The target was the circadian clock protein KaiB.

Target sequence: MSDDKGLEKGQAPDEGAEADLDPNHYHLRLYVAGQTAKSLAATANLRRFCEEHLAGRYDIEVIDLMKNPKLAAGDQILAIPTLVRRLPSPLKRIIGDLSNTEKVLVGLDIRPKDAP

Starting minibinder sequence: SPDAEALAAFIKFLEPAAKQWPESAEIARNLKKIAEGSGTRKEALAGVKKYLAEQGLDFEDYQFVVLHYLQ

All structures and binding outcomes here are predictions, with no experimental measurements behind them.

## Mutant 1: D58Y+Y62V

D58Y+Y62V was predicted to make the binder far less potent than the starting design, the first running best. Binder Asp58, in a loop, had formed a salt bridge with target Lys38, while Tyr62, in helix 4, lay against target Leu78 and Ala79. The mutant could not be placed reliably on KaiB. Either the lost charge or the lost ring could have been responsible, and neither change was kept.

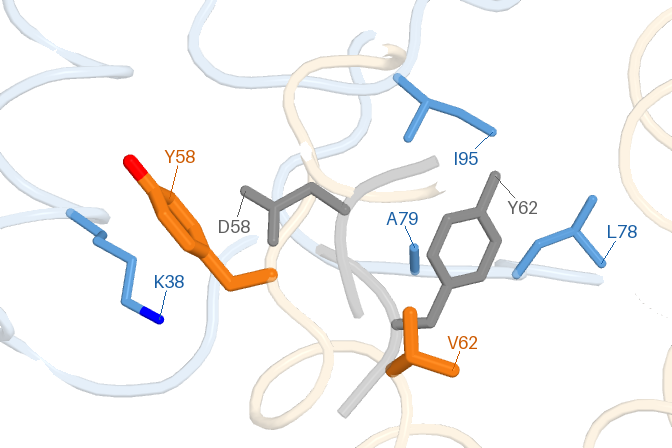
D58Y+Y62V with target Lys38, Leu78 and Ala79; old side chains are gray, new ones orange and target residues blue. Dashes in these pictures mark polar contacts in a single prediction; the discussion ignores those that don't recur across predictions.

## Mutant 2: D61I

Modeling suggested that, upon D61I, the binder lost affinity. Asp61, in binder helix 4, had rested against target Lys38 and paired with its charge, while making a backbone-to-backbone hydrogen bond with target Ile80. Isoleucine cannot form the salt bridge, a plausible cause of the loss, although the mutant's binding geometry was uncertain. Asp61 stayed.

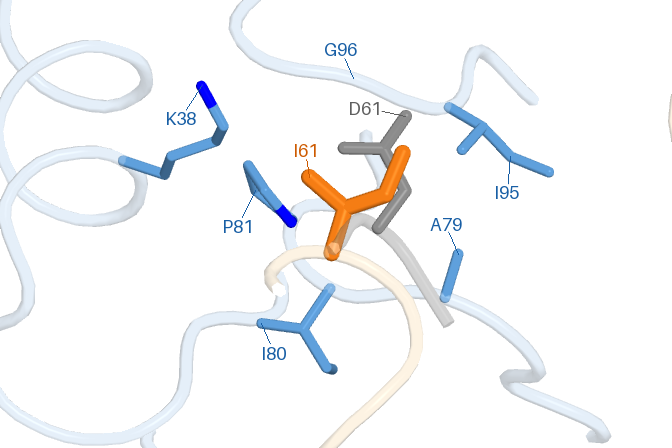
D61I with target Lys38, Ala79 and Ile80.

## Mutant 3: F13D+E23W

Following F13D+E23W, the target was expected to be bound far worse than by the running best. Phe13, in binder helix 1, had contacted target Ala73, Gln76 and Leu78, whereas Glu23, in helix 2, only grazed target Arg93. No dependable complex emerged, and the pair was dropped. A carboxylate facing a largely nonpolar patch seemed the likelier cost, but the two changes were not separated.

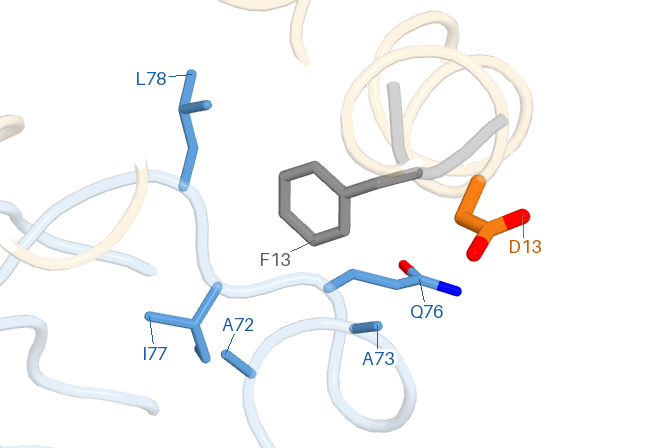
F13D with target Ala73, Gln76 and Leu78.

## Mutant 4: F13R+A17L

Benchmarked against the running best, F13R+A17L ranked about equally for predicted binding. Binder Arg13 held none of the phenylalanine's contacts. One helical turn away, however, Leu17 reached target Gln76 and Leu78, where alanine had made no lasting contact, and binder Phe64 picked up target Pro69. The leucine may have compensated for the missing ring by covering part of the same surface. The running best was unchanged.

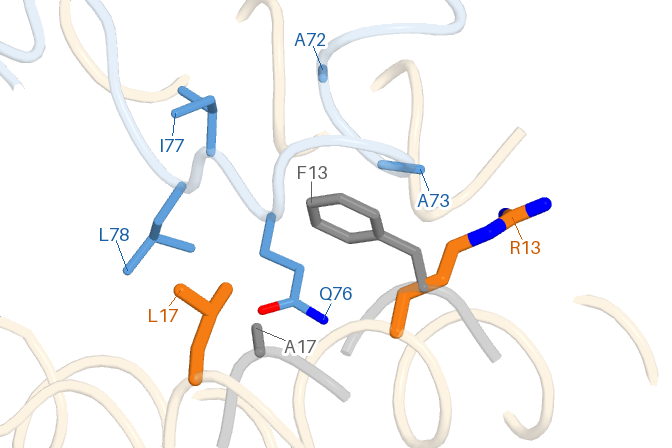
F13R+A17L with target Ala73, Gln76 and Leu78.

## Mutant 5: E60D+Y69F

Given E60D+Y69F, the binder was predicted to bind much as before. Both positions lay in binder helix 4, at the margin of the interface. Asp60 brushed target Lys38 and Ile80 just as the glutamate had, and Phe69 gave up only the tyrosine's faint contact with target Ala73. These conservative changes apparently had little to disturb, and they were not carried forward.

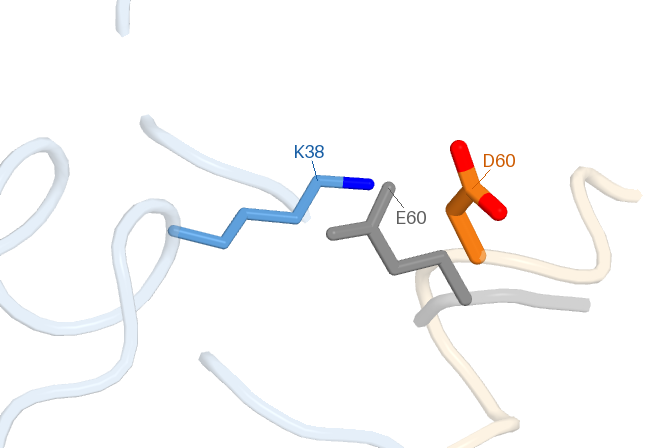
E60D with target Lys38.

## Mutant 6: D61L

With D61L, the binder's computed hold on the target became far looser. Leucine removed the charge that binder Asp61 had offered to target Lys38, and the complex was too uncertain to show whether the backbone hydrogen bond to target Ile80 survived. Two nonpolar replacements had now fared poorly, suggesting that contact with the lysine's hydrocarbon stem could not replace the ion pair. Aspartate was retained.

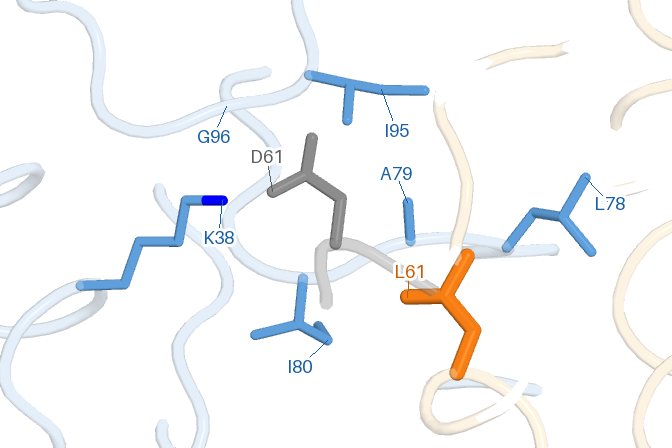
D61L, laid onto the earlier design's pose, with target Lys38, Ala79 and Ile80.

## Mutant 7: Y62L

Y62L was predicted to leave the binder far less potent than the running best. Binder Tyr62 had covered target Leu78 and Ala79, and the leucine mutant found no well-defined position on KaiB. Hydrophobic character alone seemed insufficient in this design, perhaps because leucine's forked tip matched the surface less well than a flat ring. The change was set aside.

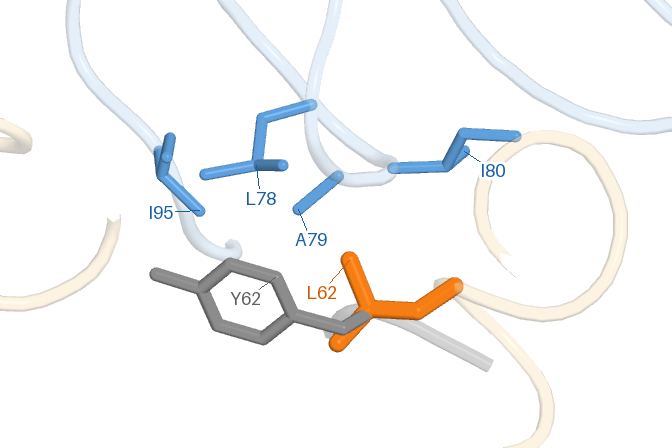
Y62L with target Leu78, Ala79, Ile80 and Ile95.

## Mutant 8: F64M+V65E

Modeling indicated a large loss of affinity upon F64M+V65E. In binder helix 4, Phe64 had met target Ala33, Leu65, Met66 and Ile80, and Val65 had leaned on target Leu78. The new contacts could not be assigned with confidence. Burying glutamate against a leucine would be costly, though the flexible methionine might also have contributed. Both changes were discarded.

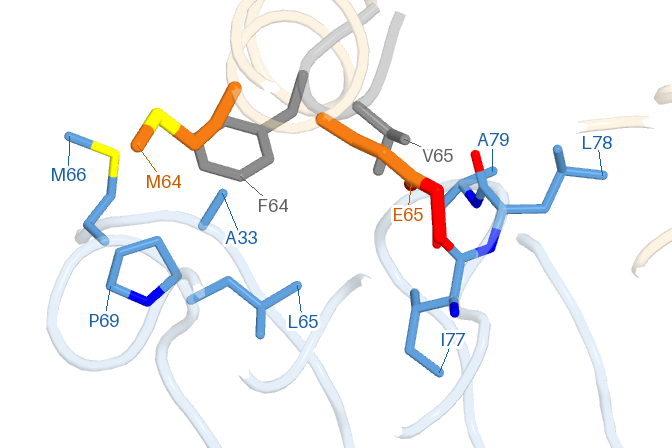
F64M+V65E with target Ala33, Leu65, Met66 and Leu78.

## Mutant 9: F64V

Following F64V, the target was predicted to be bound far better than by the running best. Binder Val64 kept the contacts with target Leu65, Met66 and Ile80 and gave up only Ala33. Elsewhere, binder Phe13 reached target Ala72, binder Trp21 reached target Lys92, and binder Glu23 formed a salt bridge with target Arg93.

Gains so far from the change suggested that the bulky ring had propped the surfaces apart, and that a compact hydrophobe let the binder settle more favorably. This mutant became the running best.

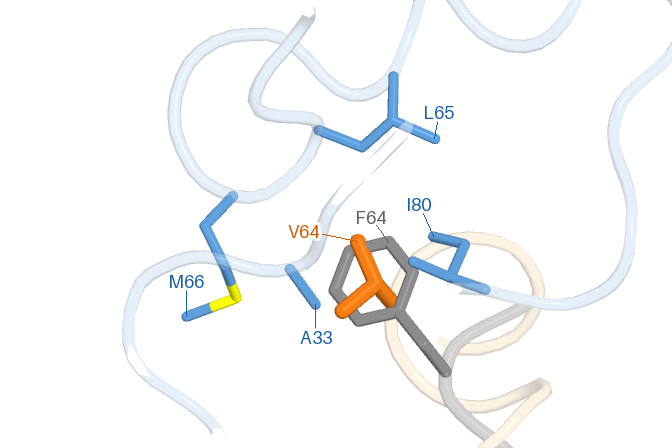
F64V with target Ala33, Leu65, Met66 and Ile80.

## Mutant 10: V64T

Set against the new running best, V64T ranked far lower for predicted binding. Binder Thr64 still touched target Leu65 but lost Met66 and Ile80. Packing also lapsed between binder Trp21 and target Lys92, and between binder Asp61 and target Lys38. Threonine has nearly the shape of valine, with a hydroxyl in place of a methyl, so the result pointed to a penalty for polarity in this hydrophobic patch. Val64 remained.

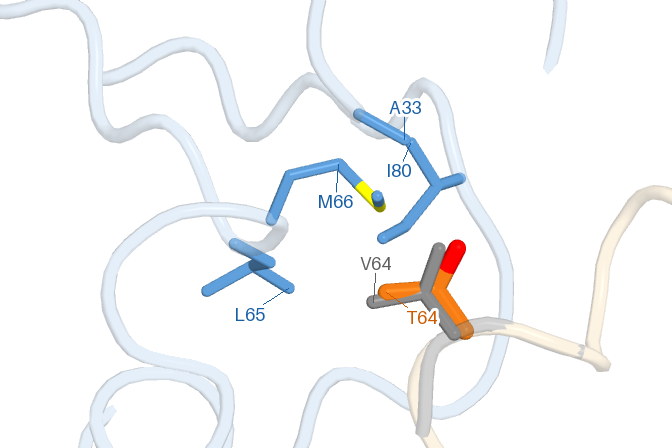
V64T with target Leu65, Met66 and Ile80.

## Mutant 11: A17V+W21N

Given A17V+W21N, the binder was expected to bind the target better. In the running best, binder Ala17 had touched only target Gln76, and valine extended this to Leu78. Binder Trp21, in a loop, had hydrogen-bonded to the backbone of target Asp75 and lain against Gln76, Val84, Leu91, Lys92 and Arg93, whereas Asn21 made no persistent contact. Target Arg93 also lost its salt bridge to binder Glu23 and its hydrogen bond to binder Ser24.

Better coverage of target Leu78 may have helped, but the contacts did not readily explain a gain amid such losses, and neither change was tested alone. Both were carried into the new running best.

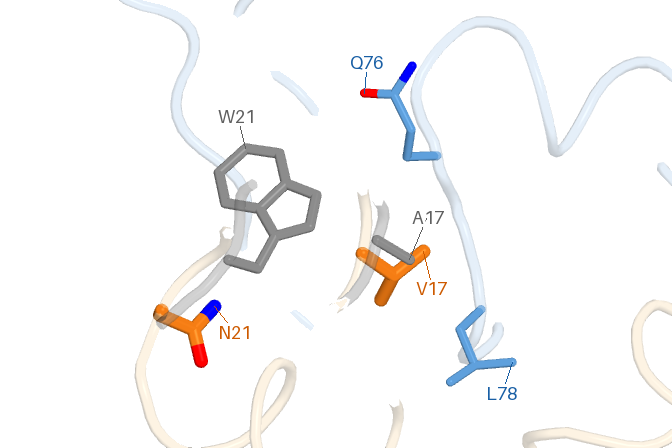
A17V+W21N, with the old binder laid onto the new pose, beside target Gln76 and Leu78.

## Mutant 12: F13L

With F13L, the modeled hold on the target was neither appreciably tighter nor looser. Binder Leu13 kept the ring's contact with target Ala73 but not with Leu78, which also slipped away from binder Val17. A smaller hydrophobe seemed tolerable here, possibly because other binder residues still surrounded target Leu78. The running best kept Phe13.

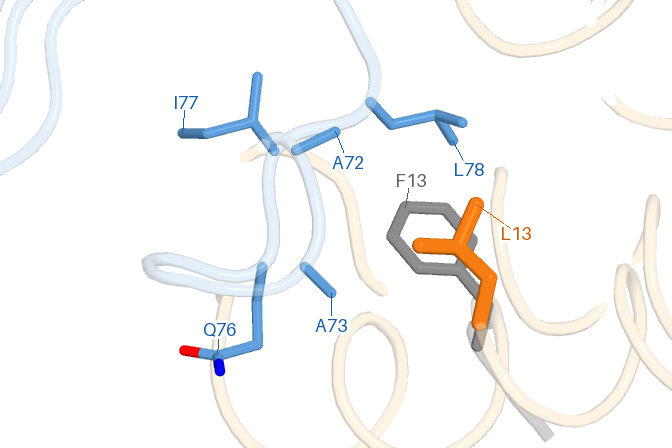
F13L with target Ala73, Gln76 and Leu78.

## Mutant 13: V17A+H68R

V17A+H68R was predicted to render the binder less potent than the running best. Binder Ala17 retained target Gln76 but no longer reached Leu78, and neither did binder Leu14 or Leu31. In helix 4, Arg68 lay against target Pro69 and Lys70 as histidine had. New hydrogen bonds, from binder Gln20 to target Gln76 and from binder Glu23 to the backbone of target Arg93, apparently did not make up for the thinner cover over target Leu78. The pair was not kept.

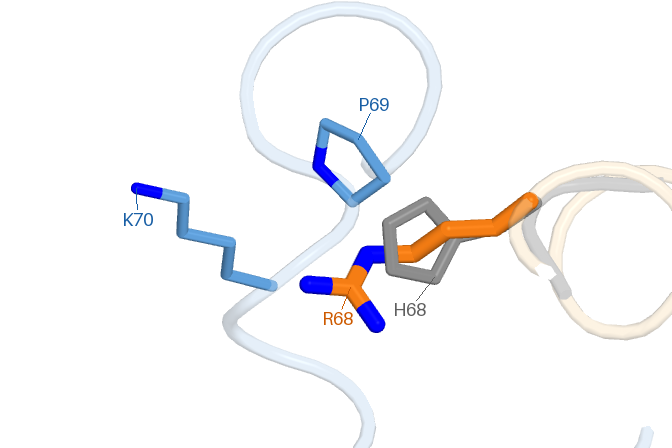
H68R with target Pro69 and Lys70.

## Mutant 14: Y62I

Modeling suggested that, upon Y62I, the binder roughly retained its affinity. Binder Ile62 preserved the contacts with target Leu78 and Ala79, although binder Leu14 and Val17 drew away from target Leu78 and binder Asp61 lost its packing against target Lys38. The contrast with Y62L could reflect isoleucine's different branching or the changes adopted in between. Tyr62 was retained.

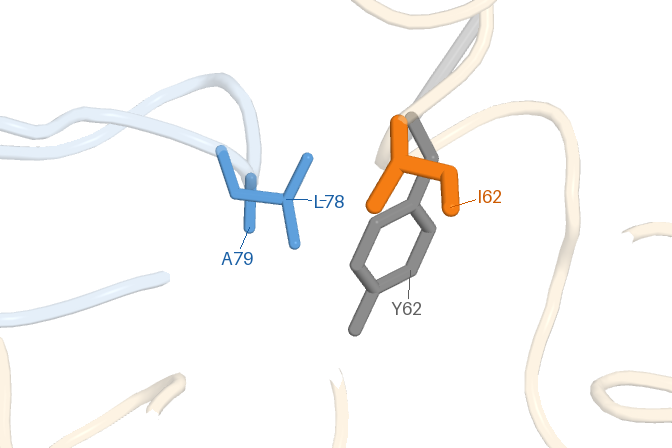
Y62I with target Leu78 and Ala79.

## Mutant 15: F13A+V64L

After F13A+V64L, the target was expected to be bound far worse than by the running best. Binder Ala13 lost target Ala73 and Leu78, and binder Leu14 also parted from target Leu78. Binder Leu64 kept valine's partners, target Leu65, Met66 and Ile80, while binder Asn21 and Glu23 gained contacts with target Arg93. The lost packing implicated position 13, but crowding by the larger residue at 64 could not be excluded. Neither change was adopted.

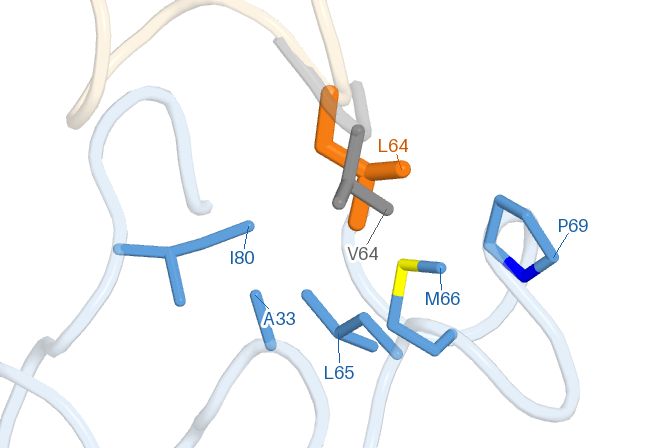
V64L with target Leu65, Met66 and Ile80.

## Mutant 16: F13L+Y62I

Compared with the running best, F13L+Y62I ranked far lower for predicted binding. No trustworthy bound arrangement was obtained, although each change alone had been tolerated in this same design. Binder Phe13 and Tyr62 had both touched target Leu78, one alongside target Ala73 and the other alongside target Ala79. Either ring may have been able to steady the interface while the other was trimmed, leaving no reserve when both went. The pair was rejected.

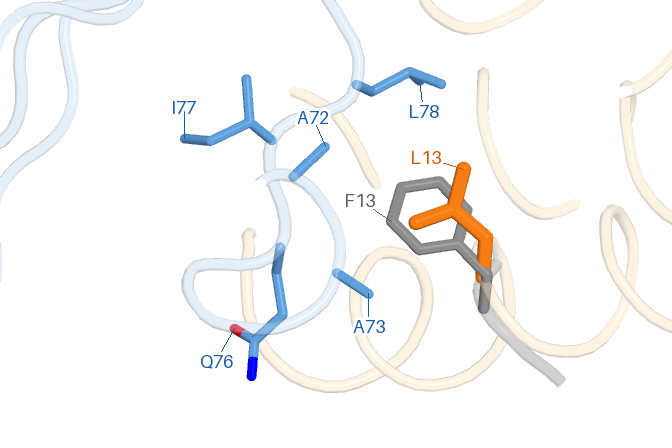
F13L with target Ala72, Ala73 and Leu78.

## Mutant 17: H68R

Given H68R alone, the binder was predicted to bind about as well as before. Binder Arg68 took over histidine's contacts with target Pro69 and Lys70, and binder Glu23 came to rest against target Arg93. This neutral result suggested that the loss with V17A+H68R had come mainly from removing Val17. His68 stayed.

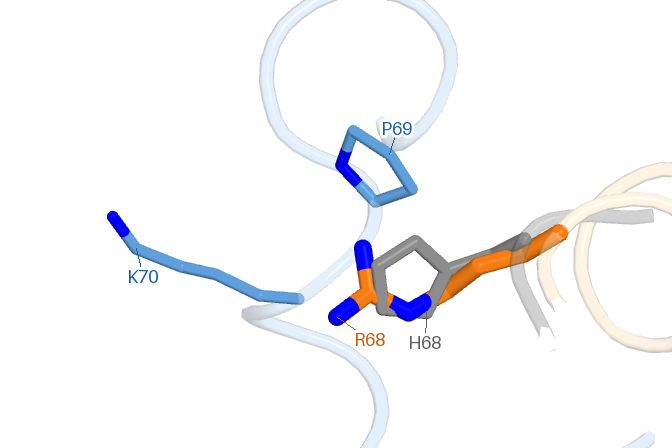
H68R beside target Pro69 and Lys70.

## Mutant 18: Y62F

With Y62F, the computed hold on the target was essentially unchanged. Binder Phe62 covered target Leu78 and Ala79 as tyrosine had. Binder Glu23 gained a contact with target Arg93, while binder Val65 lost its contact with target Leu78. The tyrosine hydroxyl thus appeared dispensable, and the running best stood.

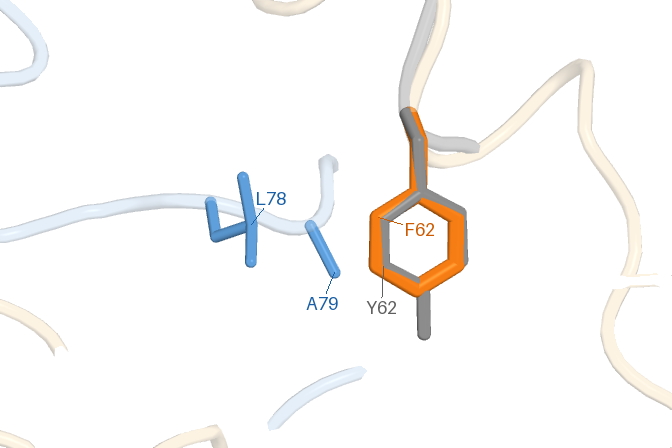
Y62F with target Leu78 and Ala79.

## What the predictions favored

The best design overall was mutant 11, which carried A17V+W21N+F64V and ranked far above the starting design for predicted binding.

Final sequence: SPDAEALAAFIKFLEPVAKQNPESAEIARNLKKIAEGSGTRKEALAGVKKYLAEQGLDFEDYQVVVLHYLQ

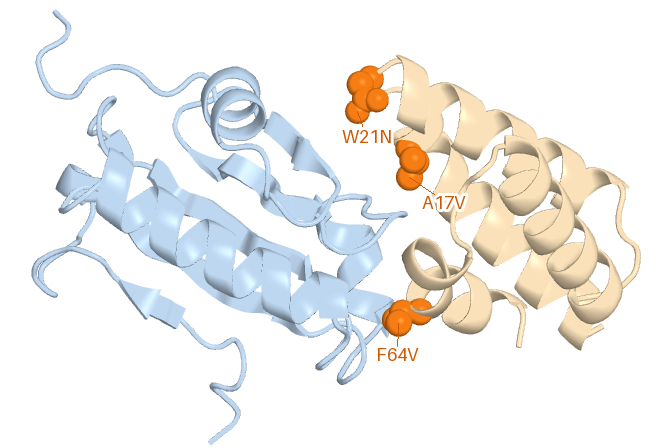
The whole final complex, with the target pale blue, the binder pale orange and the side chains that differ from the start as orange spheres.

The predictions favored a nonpolar enclosure around target Leu78, built in the confidently modeled final complex from binder Phe13, Leu14, Val17, Leu31, Tyr62 and Val65. Valine appeared preferable to alanine at binder position 17. Positions 13 and 62 accepted leucine and isoleucine, respectively, but only while the other remained aromatic. Nearby, binder Pro16, Val17 and Gln20 engaged target Gln76.

Against target Leu65, Met66 and Ile80, binder position 64 did best with a compact, wholly nonpolar side chain, valine ranking far above both phenylalanine and threonine. Target Lys38 favored acidic partners, Asp58 and Asp61, with the direct evidence resting on Asp61, whose backbone also bonded to target Ile80. Binder positions 60, 68 and 69 tolerated the substitutions tried, and a large aromatic at 21 was not required.

The predictions argued against a hydrophobe in place of binder Asp61, a bulky ring or a hydroxyl at 64, and the removal of both rings at 13 and 62. Less certainly, since the evidence came from paired changes, they also argued against acidic side chains facing target Leu78.